Reading the interface of a minibinder for signal peptidase I

The starting design is an 89-residue minibinder modelled against signal peptidase I from a Bacillota bacterium, an enzyme that cleaves signal peptides from exported proteins.

Target sequence: MTFIARAFTVDGPSMLPTLHSGEKLLIDKVTYRFRPPQRGEVIVFRYPANPTEHFIKRVIGIPGDTIAIQDGVVYINGQKLEEDYLMEKARGSMAPVKVPPNAVFVLGDNRNNSHDSRSRLVGFVPYRLIEGRAVWRYWPLQALQVLELPPVFAQIK

Starting design: DDDDIERRLRRLERRLLRFARKNGFDFTEIVVERDPDEGDLYFYFYSDKGYSRAEIQYFFRLFVRDLFENGGDDDDSVKLLLDNLPRIR

Structure prediction before any mutation:
Amino acid sequence: MTFIARAFTVDGPSMLPTLHSGEKLLIDKVTYRFRPPQRGEVIVFRYPANPTEHFIKRVIGIPGDTIAIQDGVVYINGQKLEEDYLMEKARGSMAPVKVPPNAVFVLGDNRNNSHDSRSRLVGFVPYRLIEGRAVWRYWPLQALQVLELPPVFAQIK
Amino acid sequence: DDDDIERRLRRLERRLLRFARKNGFDFTEIVVERDPDEGDLYFYFYSDKGYSRAEIQYFFRLFVRDLFENGGDDDDSVKLLLDNLPRIR
Repeated sequence: MTFIARAFTVDGPSMLPTLHSGEKLLIDKVTYRFRPPQRGEVIVFRYPANPTEHFIKRVIGIPGDTIAIQDGVVYINGQKLEEDYLMEKARGSMAPVKVPPNAVFVLGDNRNNSHDSRSRLVGFVPYRLIEGRAVWRYWPLQALQVLELPPVFAQIK
Repeated sequence: DDDDIERRLRRLERRLLRFARKNGFDFTEIVVERDPDEGDLYFYFYSDKGYSRAEIQYFFRLFVRDLFENGGDDDDSVKLLLDNLPRIR
């Protein structure tokens, strides 16, 4: 059995309150060799506009999904996503977009301070730029935690 | 230093295998390799029993908790997991 992992340090606020700057994460690089990313998973990917940089964001849309945002509220295929993991009311709106094949739509959990798929520079993240799934915060030790899939995503479709 | 990294990898292998035996995991061999270009750590678990990925992840979580609770700042395996990590935004 092979387990391929890469560790990263979180740098910045885009995934607050889920992840804090300075925290160390373990990225599973094997799962996405056997299945595509699923809604709600946290992923590390290469920034499309400069692939030497790495971003960490939550998958909101998968291929075939239509994603819209109205006054900070995310809709997936017309279904309201009840996001209880956000620390403040999200702002802004986005006309519906359809996620193309072999790509995902991602958002930071710190909705009002995140450079993510709402920006043309990030857009849809193609699978080939995805490094892996963030599974586990292992540092600091008092914050040791498995990153669990928020249950709200199980209700979509 | 490549020799230093190699020494840390072999030490990590021995600690993983010792920890497995102490905690009832029947791995016959654990090999750790590092991608020289990307820095990825490859963990190869060999056993006569087939372990699931979930079981391997659970084992690794137990190991890391023990390592950090019992290791010091100068510990070779701790340094391998804490030092010079790439950043994500």

The binder's second strand, around L41 to F45, pairs with the target's N-terminal strand. Its second helix lays F60, V64 and F68 across a hydrophobic surface that includes target W136, Y138 and W139, with L81 and L82 of the third helix alongside. Its tail, P86 to R89, runs as a strand between target T9 and H54.

All structures and effects on binding here are computed estimates, untested by experiment. Each candidate carries substitutions in the incumbent, the best design so far, and is compared with it.

1. Problem: Binder P86 rests against target F8 and shares a backbone hydrogen bond with T9. What does P86->A do? Solution: The modelled interface improves, and the candidate becomes the incumbent. A86 keeps both contacts, while binder L41 gains a backbone bond with target A7 and binder Y42 a hydrogen bond to target R6. Removing proline's ring may let the neighbouring strands settle more comfortably.

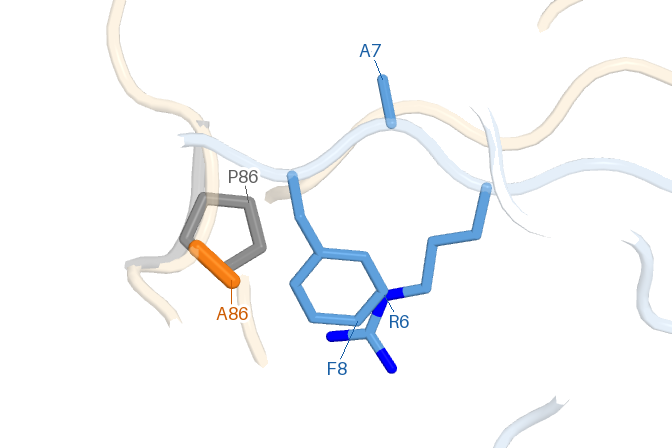
P86->A near target R6, A7 and F8, with the old side chain gray, the new one orange and target residues blue. Throughout, dashed lines are the polar contacts of just the one model drawn; the discussion ignores those that don't recur across predictions.

2. Problem: Binder L81 touches target Y138 and bonds to it through the backbone. How does L81->A fare? Solution: It ranks lower. A81 has no persistent target contact, and binder L82 loses its packing against target K24 and W139. The leucine probably helps seat the third helix.

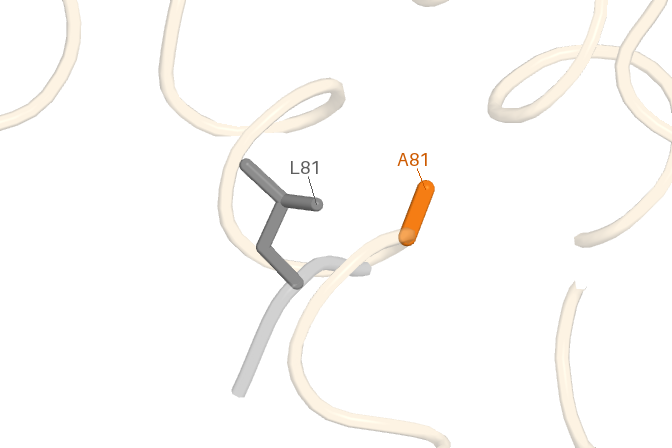
L81->A, with the old binder laid onto the new pose and no target residue close enough to draw.

3. Problem: Binder E38 forms salt bridges with target R6 and R46, and L85 touches target A7 to T9 and K24. Binder R87 and R89 pair with target D11 and E53, respectively. What follows from E38->D + L85->M + R87->Q + R89->Q? Solution: The candidate comes out behind in the prediction. D38 bridges only to R6, M85 loses steady contact, and the glutamines cannot form salt bridges. Backbone bonds also disappear at binder positions 43, 45 and 89. Weaker strand pairing may matter, but no single substitution can be blamed.

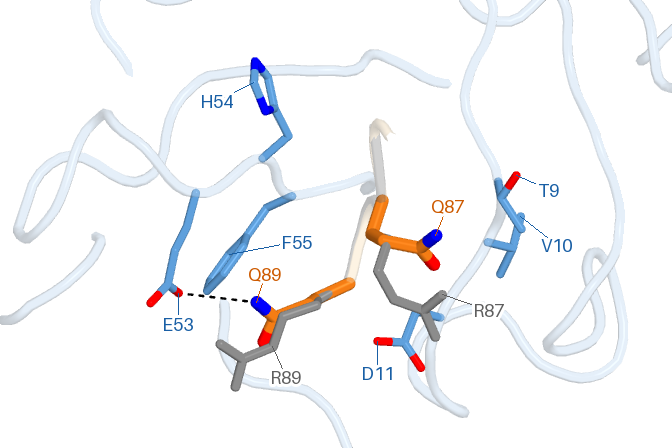
R87->Q and R89->Q near target D11, E53, H54 and F55.

4. Problem: Binder E38 pairs with target R6 and R46, while Y44 lies against target I4. Does E38->T + Y44->W help or hurt? Solution: The modelled interface deteriorates. T38 touches R6 without a salt bridge, W44 shifts to target T2, and binder L41 and F43 lose backbone bonds with target A7 and A5. Either the lost charge or the larger ring could disturb strand alignment.

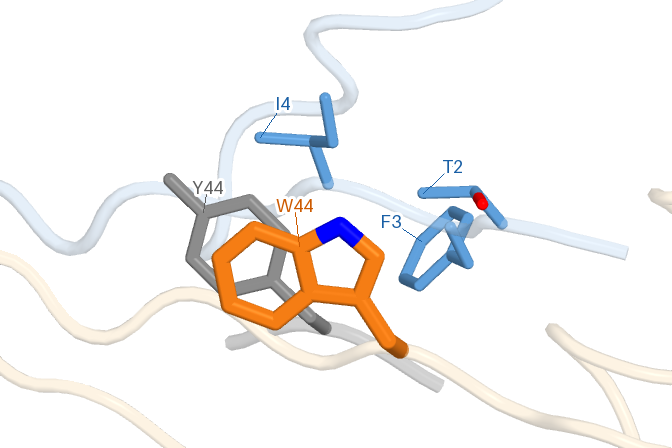
Y44->W beside target T2, F3 and I4.

5. Problem: Binder Y42 contacts target R6 and K29, Y44 meets I4, F45 pairs with F3, and Y51 grazes M1. Where does Y42->A + Y44->F + F45->M + Y51->F rank? Solution: It ranks far lower, and the prediction cannot place the binder reliably. Altering so much of the pairing strand may undermine docking or folding, but there are no trustworthy contacts to tell which.

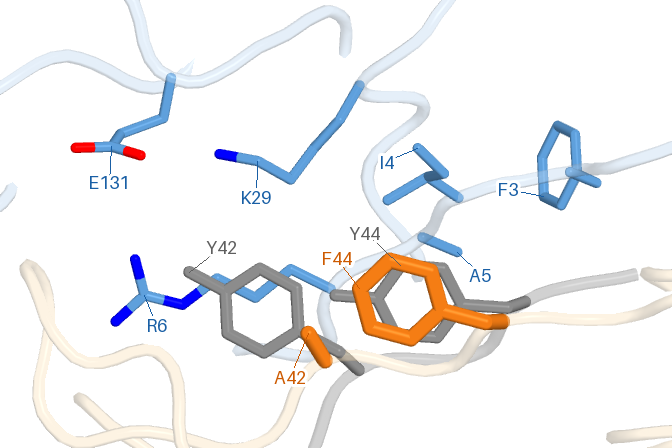
Y42->A and Y44->F near target F3, I4, R6 and K29.

6. Problem: Binder D40 pairs with target R6, R61 touches W136, and L85 contacts A7 to T9 and K24. Binder I88 reaches into a patch of target F8, V10, V44, H54 and I56. What happens with D40->P + R61->E + L85->T + I88->A? Solution: The candidate comes out ahead in the prediction and becomes the incumbent. P40 gives up the salt bridge, E61 still touches W136, and T85 hydrogen-bonds to T9. A88 touches less of the patch but keeps its backbone bonds, and binder A86 gains one with target A7. Better tail pairing plausibly outweighs the lost packing, though the credit belongs to the set.

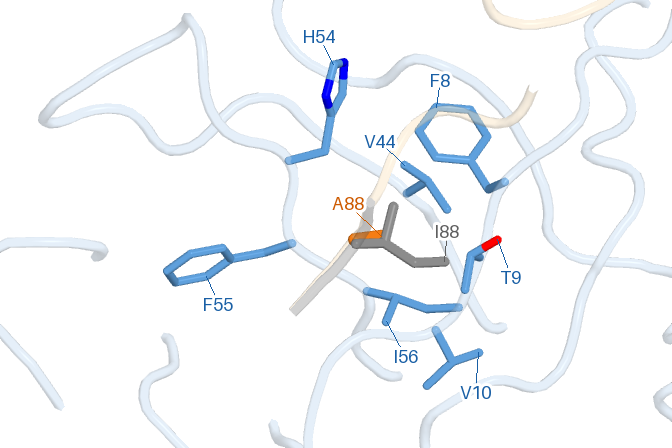
I88->A among target F8, V10, V44, H54 and I56.

7. Problem: Binder L82 sits against target K24 and W139, with a backbone bond to K24. Does the isomer swap L82->I matter? Solution: The modelled interface deteriorates sharply. I82 keeps the same partners, but binder E61 leaves target W136 and binder F68 leaves target Y138. Isoleucine branches closer to the backbone and suits helices less well, so it may shift the helices against each other.

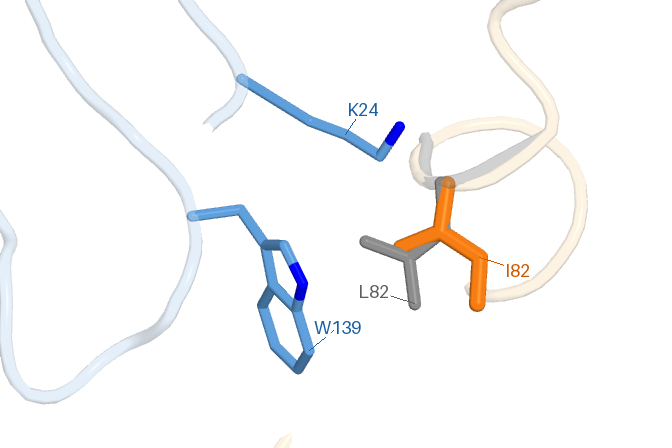
L82->I beside target K24 and W139.

8. Problem: Binder F43 touches target L26, V64 touches W136, and K49 has no steady partner. Binder R53 contacts target F3 and V135 and pairs with D28, close to the like-charged R133. What does F43->L + K49->D + R53->A + V64->H bring? Solution: The candidate ranks far lower. L43 loses L26, D49 only brushes target M1, and A53 retains just F3. H64 moves to target Y138 and W139, while binder F68 loses Y138 and L141. The missing salt bridge and a polar ring on a hydrophobic surface are both plausible causes.

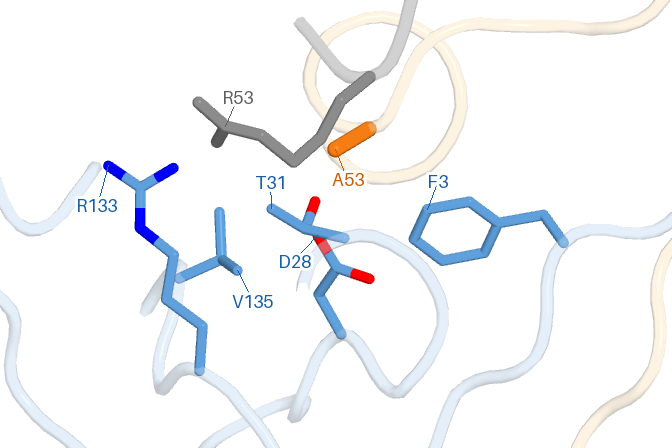
R53->A near target F3, D28, R133 and V135.

9. Problem: Binder F68 spans target Y138, W139 and L141, while A88 touches F8, H54 and I56. How does F68->V + A88->V compare? Solution: It falls behind in the prediction. V88 adds target V10, V44 and F55, but V68 no longer reaches Y138, and binder R53 loses its salt bridge to target D28. Extra tail packing may not repay the lost aromatic ring, though neither substitution is tested alone.

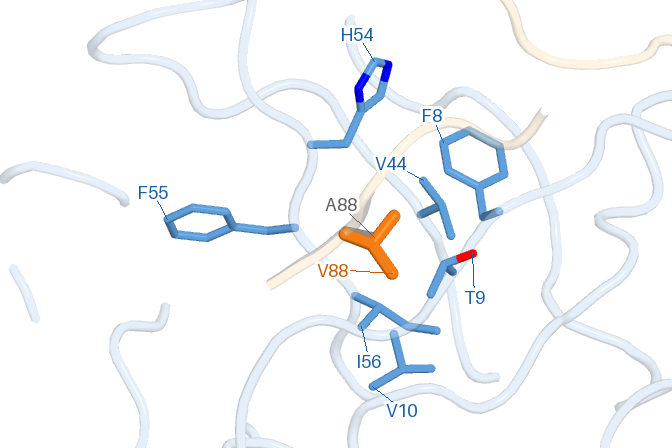
A88->V among target F8, V10, V44, H54, F55 and I56.

10. Problem: Binder Y42 hydrogen-bonds to target R6 and leans on R6 and K29. Binder A86 touches target F8 and pairs with A7 and T9. What is the effect of Y42->T + A86->S? Solution: The modelled interface improves, giving a new incumbent. T42 keeps the hydrogen bond without the ring's packing, and S86 keeps alanine's contacts. No added contact explains the gain, although threonine's preference for strands might contribute.

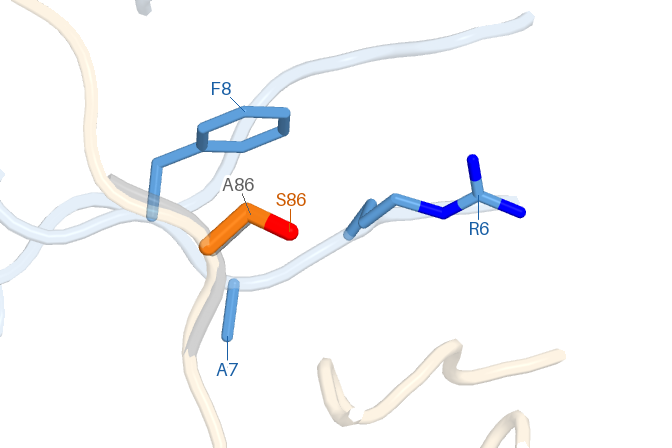
A86->S beside target R6, A7 and F8.

11. Problem: Binder F43 pairs with target A5 and touches L26, while L82 rests on target K24 and W139. How does F43->Y + L82->E do? Solution: It ranks lower. Y43 keeps its partners. E82 retains W139 and the backbone bond, but loses packing against K24 and forms no salt bridge with it. Binder F68 again loses target Y138. Added polarity at either site may be unwelcome.

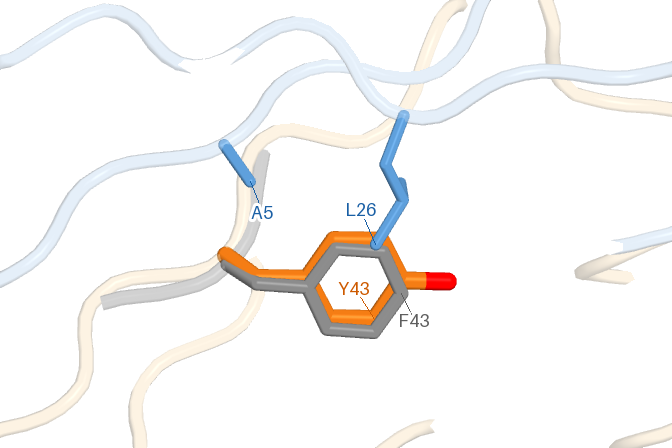
F43->Y beside target A5 and L26.

12. Problem: Binder A54, in the second helix, has no lasting target contact. What does A54->R change? Solution: The ranking is about level, and the incumbent stays. R54 forms a salt bridge with target E148, and binder V64 reaches target L144. A charge pair at the rim probably gains little over exposure to water.

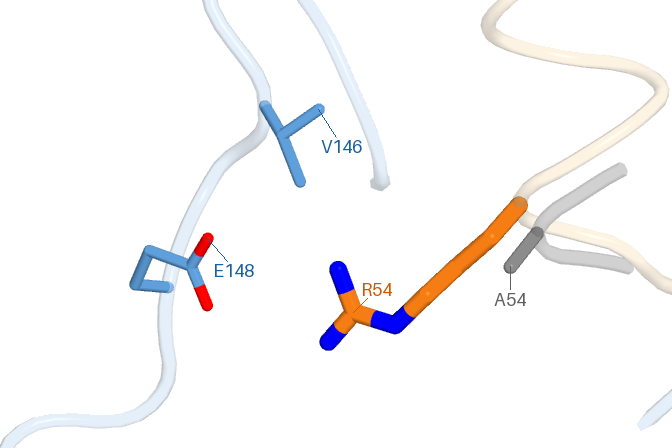
A54->R near target V146 and E148.

13. Problem: Binder R87, in the tail strand, forms a salt bridge with target D11. What comes of R87->P? Solution: The candidate comes out far behind in the prediction. P87 touches D11 without the bridge. Despite new contacts around the second strand, binder Q57 loses target V135 and binder F68 loses target Y138 and L141. Lost charge or proline's constrained backbone could be responsible.

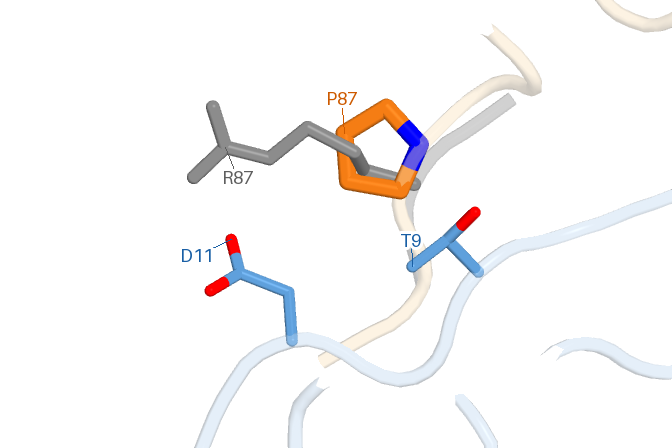
R87->P beside target T9 and D11.

14. Problem: Binder R87 still pairs with target D11 in the incumbent. What about R87->H? Solution: The modelled interface holds about steady, and the incumbent stays. H87 touches target T9 instead, and binder A88 picks up target F55. The salt bridge thus appears dispensable, which points to backbone geometry as proline's problem.

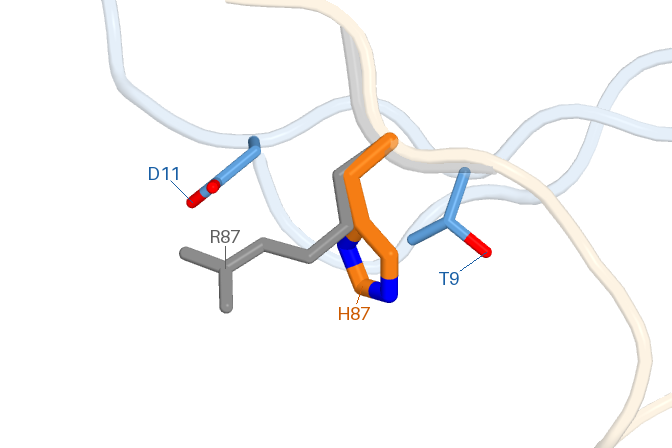
R87->H beside target T9 and D11.

15. Problem: Binder E13, in the first helix, makes no regular contact with the target. How does E13->A turn out? Solution: It ranks far lower. A13 has no steady contact either, yet binder F68 loses target Y138 and L141, and binder L81 loses its backbone bond to Y138. Local contacts do not explain this, but E13 may support the binder's own fold.

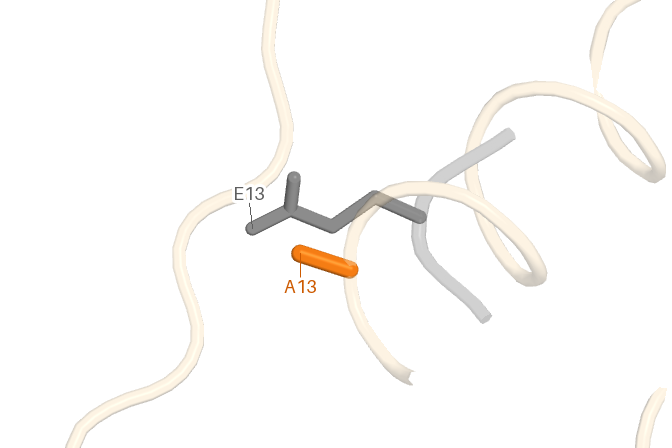
E13->A, with no target residue close enough to draw.

16. Problem: Binder G50 lies in a loop with no stable target partner. What does G50->N do? Solution: The prediction is essentially unchanged, so the incumbent remains. N50 just skims target M1. Asparagine can adopt many of the turn shapes glycine does, which may explain the tolerance.

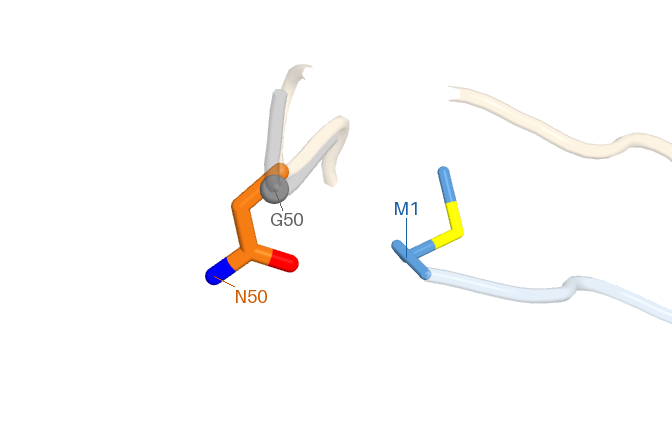
G50->N near target M1.

17. Problem: Binder Y44 lies against target I4. How does Y44->H compare? Solution: It ranks about the same and is not carried forward. H44 keeps the I4 contact, suggesting that a smaller ring serves equally well.

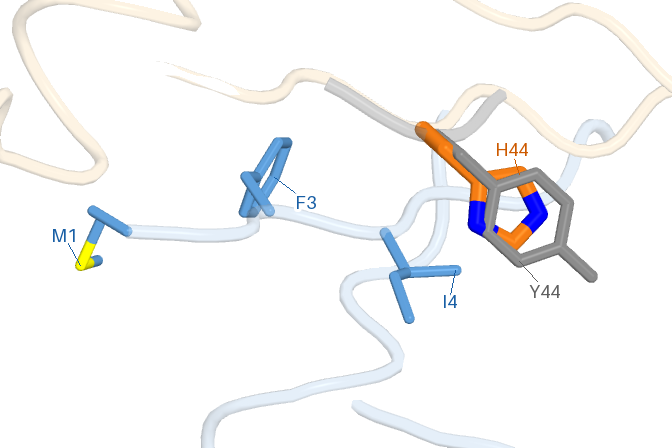
Y44->H near target M1, F3 and I4.

The best design is candidate 10, which carries D40->P + Y42->T + R61->E + L85->T + P86->S + I88->A relative to the start. It ranks far higher than the starting design, and its interface is predicted with confidence.

Final design: DDDDIERRLRRLERRLLRFARKNGFDFTEIVVERDPDEGPLTFYFYSDKGYSRAEIQYFFELFVRDLFENGGDDDDSVKLLLDNTSRAR

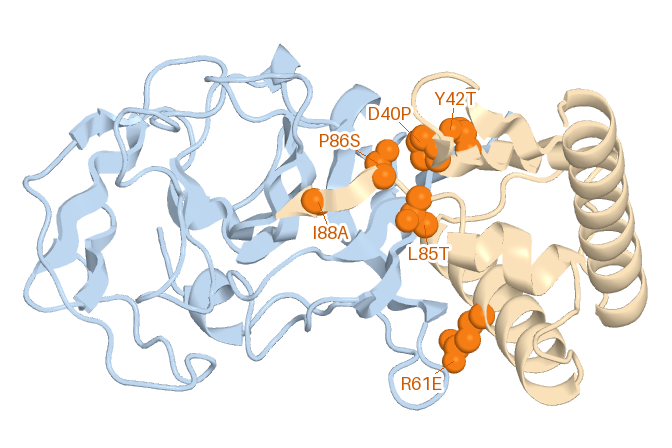
The final complex, with the target pale blue, the binder pale orange and side chains that differ from the start as orange spheres.

The predictions favor a binder that pairs with this target's strands in two places. Binder L41, F43 and F45 bond to the backbone of target A7, A5 and F3, with threonine at binder 42 hydrogen-bonding to target R6 and tyrosine or histidine at 44. The tail pairs with target A7, T9, D11, H54 and I56. It does well with small residues at 85, 86 and 88, and the best design keeps R89 against target E53. Proline is disfavored at 86 and 87.

On the target's hydrophobic face, the predictions favor keeping binder F43, F60, V64 and F68, with leucine at 81 and 82 and R53 paired with target D28. Loss of the contact between binder F68 and target Y138 repeatedly accompanies lower rankings. Shrinking L81, putting isoleucine at 82 and replacing E13 with alanine are best avoided, while a salt bridge from position 54 or 87 brings little predicted benefit.